# Mutating a nanobody against ribosomal protein uL22

The target is bacterial large ribosomal subunit protein uL22.

Target sequence: MEVKARLRYLQASPQKVRLVADLIRGKDVQEASNILQLSKKSAARPVHKLLKSAVANAENREETVDIDRLFIKEIWVDPGPTLKRIRAQPMGRAFRILKRQSHLTIKLDTRKGETES

Starting nanobody, numbered sequentially along its chain: EVQLVESGGGLVQPGGSLRLSCAASGFAFEFFRMSWVRQAPGKGLEWVATIQGLRGKTDYVDSVKGRFTISRDNAKKSLYLQMNSLRAEDTAVYYCAKHTRSSRYSFYRGQGTLVTVSS

Predicted structure:
């Protein structure tokens, strides 16, 4: 079972968010949650919120989803719109104050191969 | 390591109320469905109620609908069962339960808390 969640317009640069995303790629959701809760990086909180949203989506799709088998199959960061504050300058030059944003996407899936013995 | 500690049981008269608690540790409590199950003397385990983790959707066995309320506090990692209008047939050891990753039929549970309903 594959589910996804997306966080748009995160007020953090894509580079900063990717550092956090890389810590949890491929991890089980419980391990990822622990990593994010213990992290001191500022981007860890919104990434953790997104992880919780993805787990909730899995529960909505399938009530009996086995949370112990959920893992982060894919996680990636796209650049979002850059908020621009433009100070006009004469002829052919504009000075910009840039506030970068990110779109973060997470996909979860369940690991295969476990059977009750 | 998963730990579940039930409390709040006791002796109560028919029609009375009790509130059971379960303290959870050793896992990411907020993600998991949690259940109450019970075992009456000389009987097998009976499922009582379930609550989903992040969304909080609840479900109950028919015999307790309208009398029992399952709830949780994810910040305190605690599961609750409010039992009202108790009847003699509610007498049982009550367990809080987390299902294991290795089976849809197996679960961790604590040692339980005894609820006795009698005059």
């Amino acid at each position: 079972m594959e589910v996804k969640a997306r966080l748009r317009y995160l007020q953090a640069s894509p580079q900063k968010v990717r550092l956090v995303a890389d810590l949890i790629r491929g991890k089980d959701v419980q391990e990822a949650s622990n990593i994010l809760q213990l992290s001191k990086k500022s981007a860890a909180r919104p990434v953790h919120k997104l992880l919780k949203s993805a787990v909730a989506n899995a529960e909505n799709r399938e009530e009996t989803v086995d949370i112990d088998r959920l893992f982060i199959k894919e996680i990636w960061v796209d650049p979002g719109p850059t908020l621009k504050r433009i100070r006009a300058q004469p002829m052919g030059r504009a000075f910009r104050i840039l506030k970068r944003q990110s779109h973060l996407t997470i996909k979860l899936d369940t690991r295969k191969g476990e059977t009750e013995s | 390591e998963v730990q579940l500690v039930e409390s709040g049981g006791g002796l109560v008269q028919p029609g009375g109320s009790l509130r059971l608690s379960c303290a959870a540790s050793g896992f990411a409590f907020e993600f998991f469905r949690m259940s109450w199950v019970r075992q009456a003397p000389g009987k097998g385990l009976e499922w009582v109620a379930t609550i989903q983790g992040l969304r909080g959707k609840t479900d109950y066995v028919d015999s307790v609908k309208g009398r029992f309320t399952i709830s949780r506090d994810n910040a305190k990692k605690s599961l609750y069962l409010q039992m009202n209008s108790l009847r003699a047939e509610d007498t049982a050891v009550y367990y809080c339960a987390k299902h294991t990753r290795s089976s849809r039929y197996s679960f961790y549970r604590g040692q339980g808390t005894l609820v006795t309903v009698s005059s």

Every structure and every change in binding described here comes from prediction, not experiment.

## 1. T100S

What happens when T100S removes a methyl group from the nanobody's CDR3? Predicted binding stays about the same, so T100 remains. The model cannot place either version reliably on the target, leaving no contacts to compare.

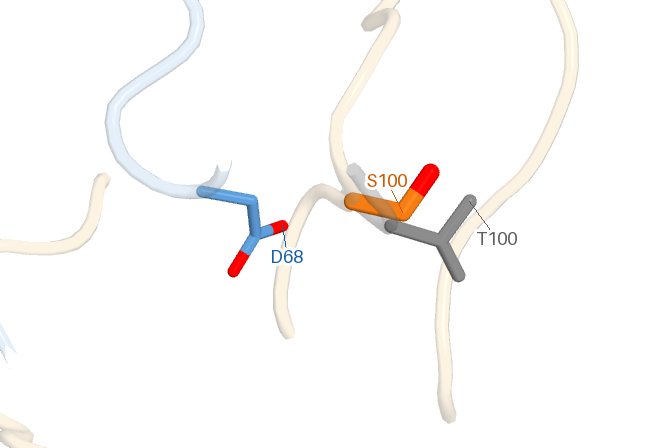
T100S near target D68, with the old side chain gray, the new one orange and the target blue. These views use one predicted model apiece and draw its polar contacts as dashes; a bond that most other predictions lack is treated as absent in the text.

## 2. S102G

And if S102G removes a side chain further along CDR3? This is predicted to boost binding, and it becomes the working design. The nanobody now has a credible pose, with G102 grazing target T64 and D66. Glycine may permit a loop shape that serine resists.

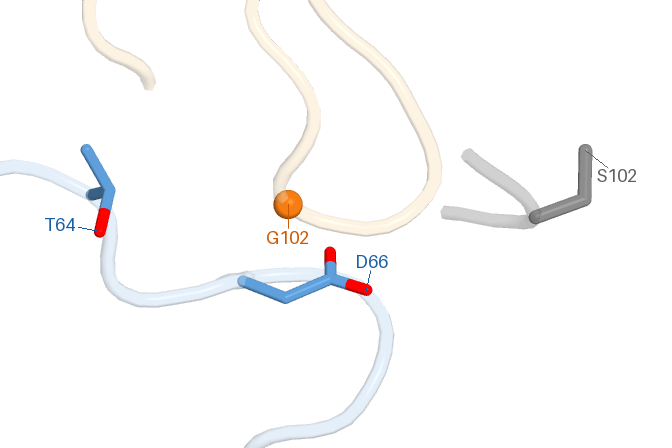
S102G near target T64 and D66, with the old binder laid onto the new pose.

## 3. A28V

Does a larger side chain in CDR1, A28V, matter? It is expected to help, and the working design takes it up. Like alanine, valine rests against target Q30 and hydrogen-bonds to it through the backbone, while binder E30 gains contact with target K52. The branched side chain may seat CDR1 more snugly against the target's helices.

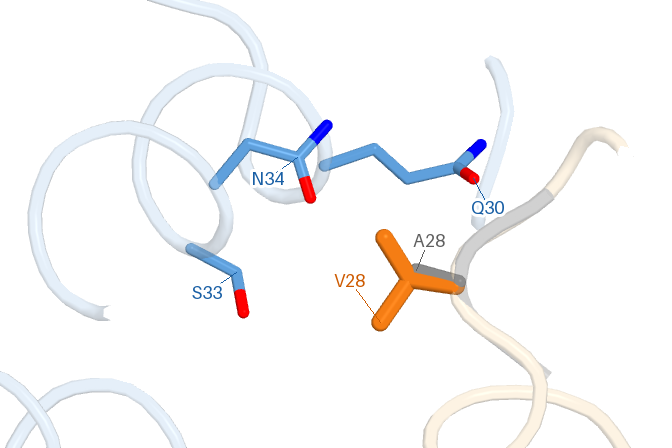
A28V beside target Q30, S33 and N34.

## 4. R101I

What if R101I trades a charge in CDR3 for a hydrocarbon? The variant is predicted to bind more weakly and is set aside. Arginine only brushes target D66 and E116, and isoleucine only T64 and D66. A backbone hydrogen bond that the working design makes from G102 to target T64 disappears, though that need not be the cause.

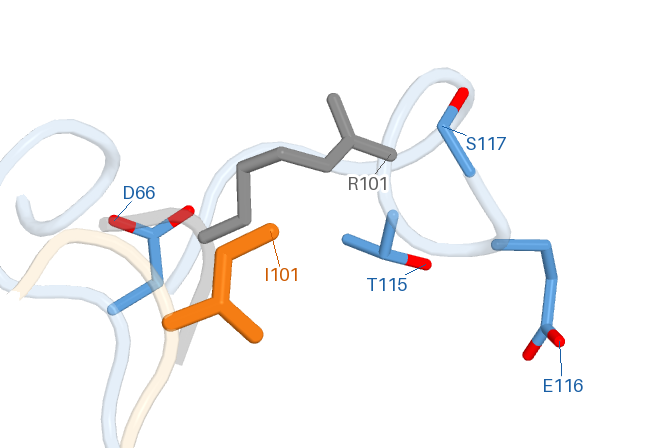
R101I with target D66 and E116.

## 5. Q52K

How does a positive charge in CDR2, Q52K, fare? The model sees little difference, so glutamine stays. Both side chains lie against target E59, and lysine forms no salt bridge despite the opposite charge. Binder R55 loses its packing against target N60 at no evident cost.

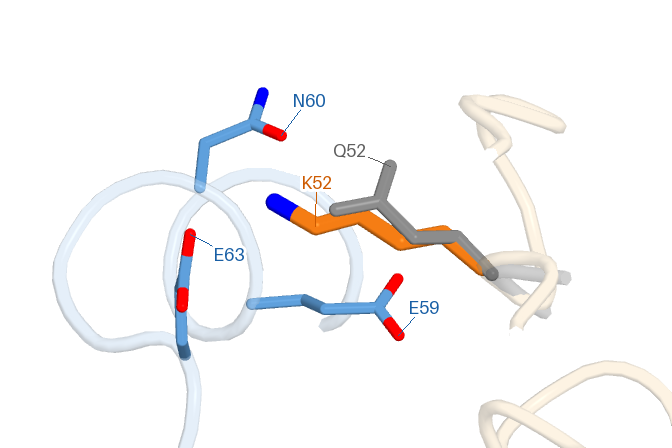
Q52K with target E59, N60 and E63.

## 6. F31T

What follows when F31T puts a small polar residue in CDR1? It is predicted to diminish binding sharply, and F31 is retained. The phenyl ring lies across target V29, Q30, S33, V55 and I67, whereas threonine leaves no dependable pose. Covering this largely hydrophobic patch probably anchors the nanobody.

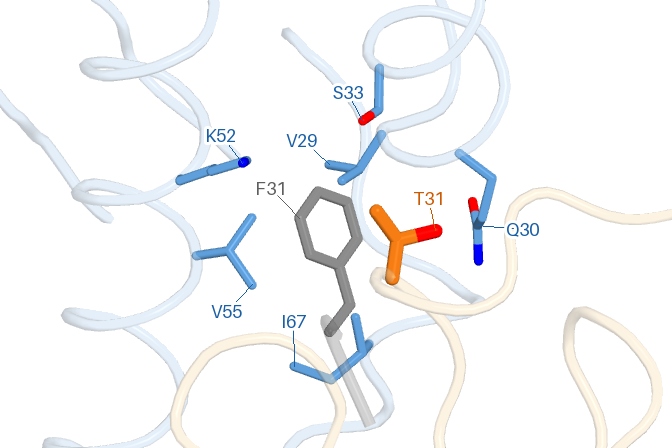
F31T with target V29, Q30, S33, V55 and I67.

## 7. R55Q

Does removing a CDR2 charge through R55Q change anything? Predicted binding hardly moves, and R55 stays. Arginine touches target A56 and N60 and hydrogen-bonds to N57 and the A56 backbone; glutamine keeps only the A56 packing. Binder G102 also loses its bond to target T64, so these hydrogen bonds appear dispensable.

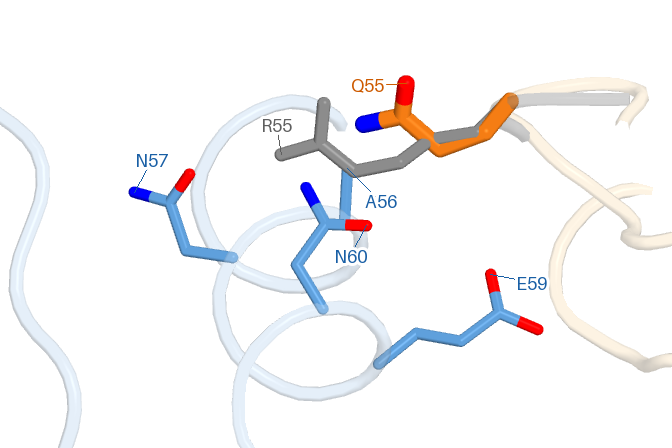
R55Q beside target A56, N57 and N60.

## 8. F32S and R101L

What about F32S in CDR1 together with R101L in CDR3? The pair is expected to hurt badly and is dropped. F32 sits against target Q30, I67 and D68, while serine finds no lasting contact. L101 gains a backbone hydrogen bond to target D66 and CDR2 makes new ones, but binder E30 stops packing against target K52. The missing ring is a plausible cause, though this round cannot separate the mutations.

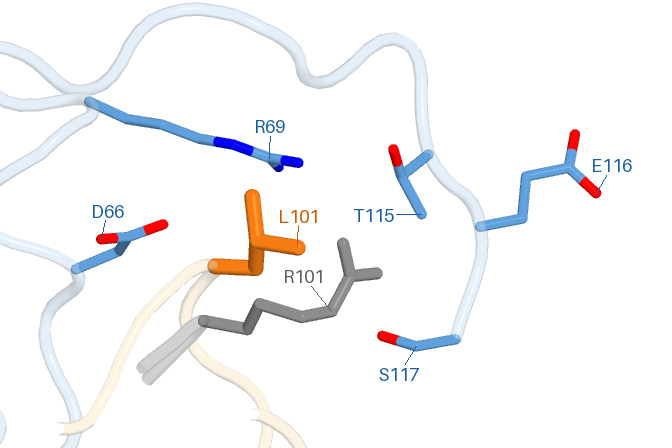
R101L with target D66, R69 and E116.

## 9. G53A

How much does an added methyl group, G53A, matter in CDR2? By the model, this variant is less likely to bind, so glycine remains. The backbone hydrogen bond to target E59 survives, but binder R55 loses packing with target N60, and binder G102 its bond to T64. A side chain here may crowd or reshape the loop.

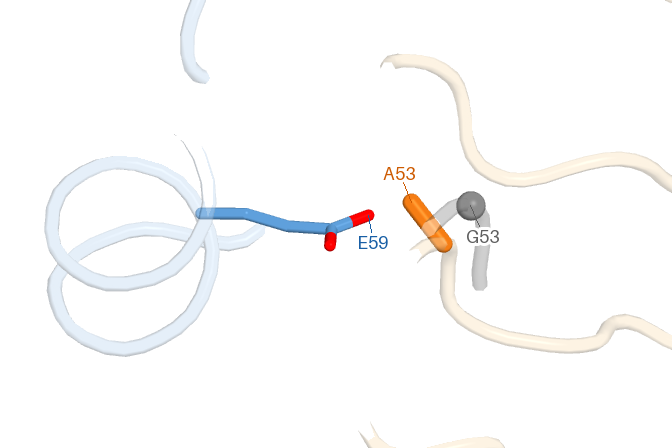
G53A beside target E59.

## 10. K98H and R101S

Suppose CDR3 takes both K98H and R101S: what then? Binding is predicted to weaken, and neither is kept. Histidine cannot reproduce K98's salt bridge with target D68, while serine, like arginine, merely skims target D66. Losing the charge pair could explain the result, although K98H is not tested alone.

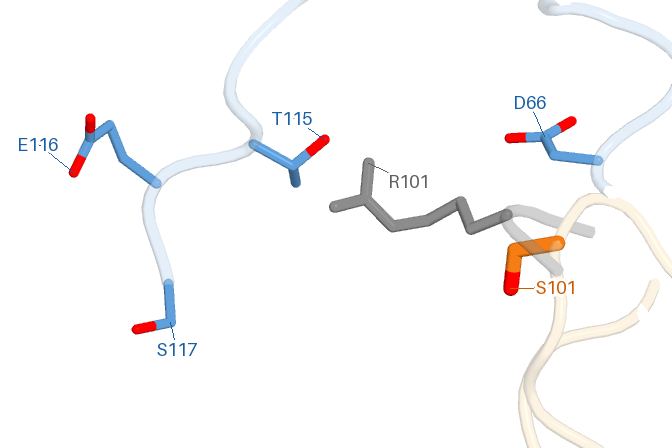
R101S with target D66 and E116.

## 11. V28S and G102S

What do serines in CDR1 and CDR3, V28S and G102S, bring? They are predicted to diminish binding greatly, so the working design stands. V28's contact with target Q30 and G102's bond to target T64 give way to an uncertain pose. Both positions mattered individually in rounds 2 and 3, but their shares here are unknown.

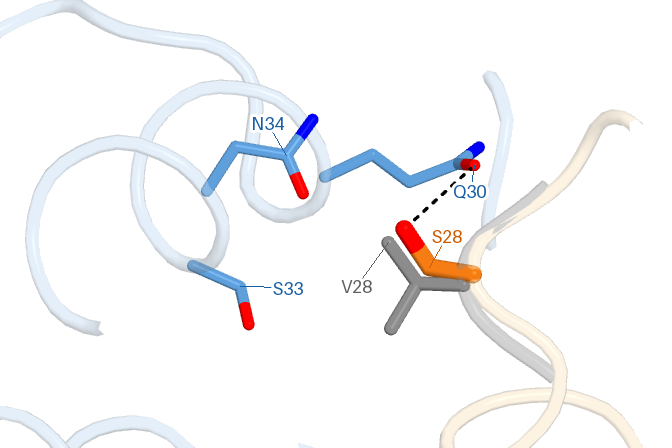
V28S with target Q30, S33 and N34.

## 12. G53I and R55K

How does CDR2 respond to G53I with R55K? The model finds this variant far less likely to bind, and it is discarded. Where G53 bonded to target E59 and R55 met A56, N57 and N60, no trustworthy pose remains. Since position 55 tolerates glutamine while even alanine is costly at 53, bulky isoleucine is the likelier cause.

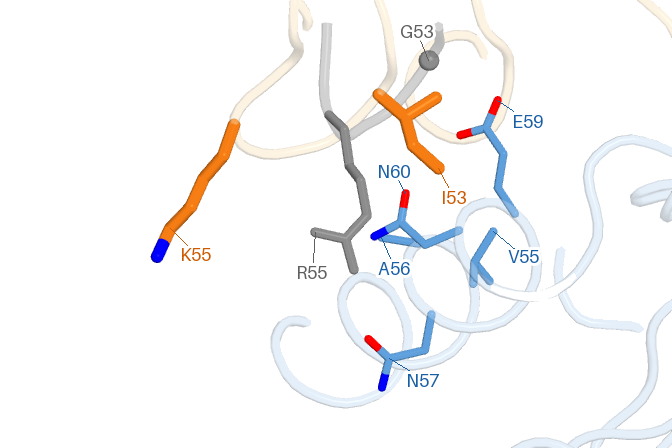
G53I and R55K with target A56, N57, E59 and N60.

## 13. R101H

Would histidine in CDR3, R101H, shift the balance? It is expected to make little difference, and arginine stays. Histidine still only grazes target D66. Binder G102 loses its bond to target T64, while binder R104 gains a salt bridge with target E63, a rearrangement with no apparent net benefit.

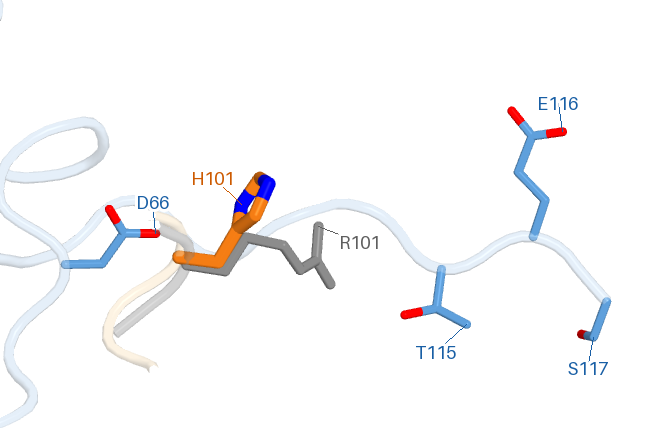
R101H near target D66 and E116.

## 14. F31Y and L54Y

What comes of tyrosines in CDR1 and CDR2, F31Y and L54Y? Together they are expected to hurt, and neither goes forward. Y31 preserves the ring's contacts, reaches target K52 and hydrogen-bonds to S33. Y54, however, keeps only target A56, where leucine also meets K52 and V55. Poorer packing at 54 or the cost of burying a hydroxyl at 31 could be responsible.

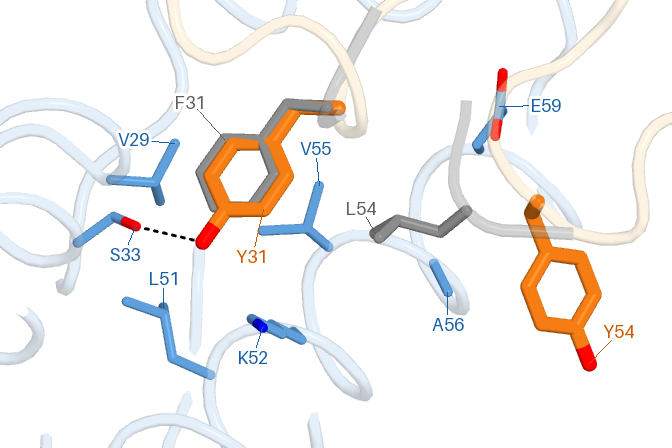
F31Y and L54Y with target V29, S33, K52, V55 and A56.

## 15. F32V

What does a smaller hydrophobic residue in CDR1, F32V, do? The variant is predicted to bind more weakly, so F32 stays. Valine loses the ring's hold on target Q30, I67 and D68, and new CDR2 bonds to target E59 and E63 do not compensate. This position seems to need reach as well as hydrophobicity.

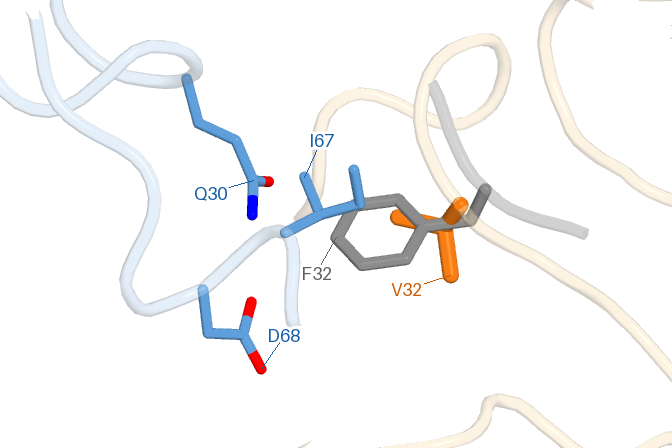
F32V with target Q30, I67 and D68.

## 16. Q52G and R101G

And if Q52G and R101G place glycines in CDR2 and CDR3? This variant is predicted to bind more tightly, and both mutations enter the working design. Position 52 now scarcely meets target E59, and 101 remains marginal. Binder T100 gains a hydrogen bond to target D68 as G102 loses its own to T64. Added flexibility may let the loops settle, but neither mutation can take sole credit.

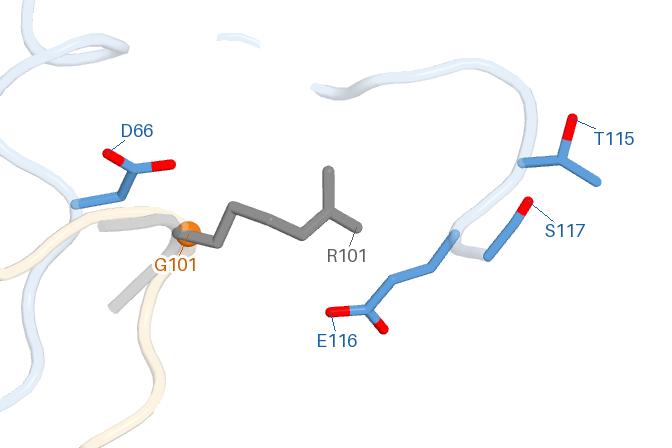
R101G near target D66 and E116.

## 17. R33L and G101R

What if R33L in CDR1 accompanies G101R, which restores the CDR3 arginine? The combination is predicted to diminish binding and is left behind. R33 lightly touches target E59, E63 and T64, whereas leucine packs against E63. R101 brushes target D66, and binder G102 regains its bond to T64. These gains do not explain the decline.

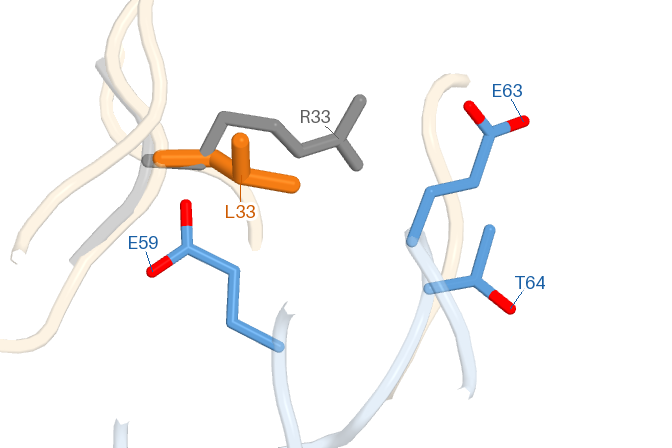
R33L with target E59, E63 and T64.

## 18. R33L

What, then, does R33L do alone? It too is expected to hurt, so R33 remains. Of arginine's faint contacts, leucine retains only target E59. Arginine may contribute through longer-range attraction to the acidic E59 and E63, which a neutral side chain cannot supply.

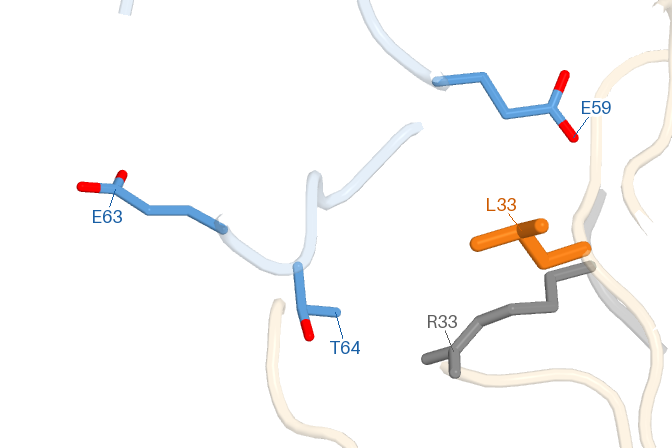
R33L near target E59, E63 and T64.

## 19. R33Y and R104N

How about R33Y in CDR1 with R104N in CDR3? By the model, binding becomes much less likely, and both are rejected. Tyrosine lies against target E59, asparagine loses R104's light touch on target T64, and binder T100's bond to target D68 disappears. Removing positive charges near an acidic surface may be the trouble, though the mutations' effects cannot be separated.

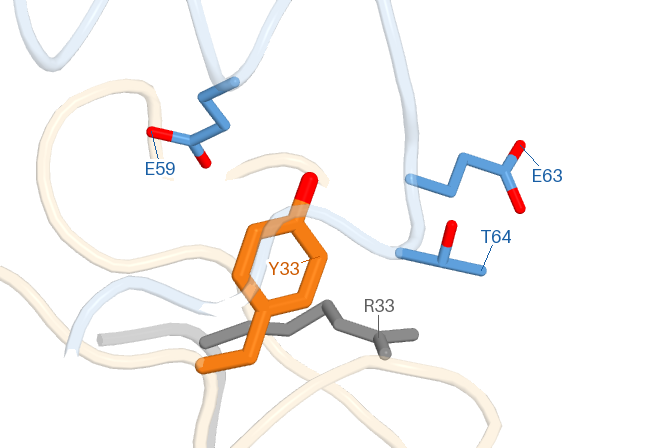
R33Y with target E59, E63 and T64.

## What uL22 asks of a binder

The best design comes from round 16 and carries A28V, Q52G, R101G and S102G. It is predicted to bind far better than the start, with moderate confidence in its modelled interface.

Final nanobody: EVQLVESGGGLVQPGGSLRLSCAASGFVFEFFRMSWVRQAPGKGLEWVATIGGLRGKTDYVDSVKGRFTISRDNAKKSLYLQMNSLRAEDTAVYYCAKHTGGSRYSFYRGQGTLVTVSS

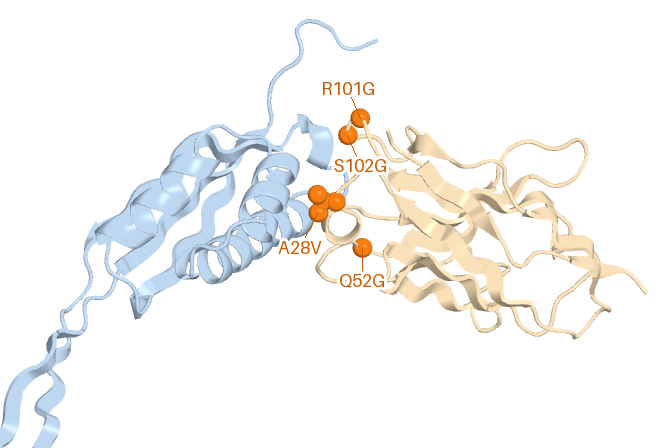
The final complex, with the target pale blue, the binder pale orange and side chains that differ from the start as orange spheres.

The predictions favor a hydrophobic core on the binder: F31 over target V29, V55 and I67, F32 against Q30, I67 and D68, V28 beside Q30 and S33, and L54 on K52, V55 and A56.

Around that core, they favor complementary charges. Binder E30 pairs with target K52, binder R55 and K57 with target E63, and binder K98 with target D68, which also hydrogen-bonds to binder T100. Not all of these are tested individually, and position 55 tolerates glutamine. Arginine is preferred at binder position 33 despite its sparse contacts.

In the binder's loops, the predictions favor glycine at 53 and 102, and at 52 and 101 as a pair. They argue against shrinking either phenylalanine, adding bulk at 53, placing isoleucine at 101, introducing tyrosines at 31 and 54 together, or giving up the positive charge at 33 and probably at 98.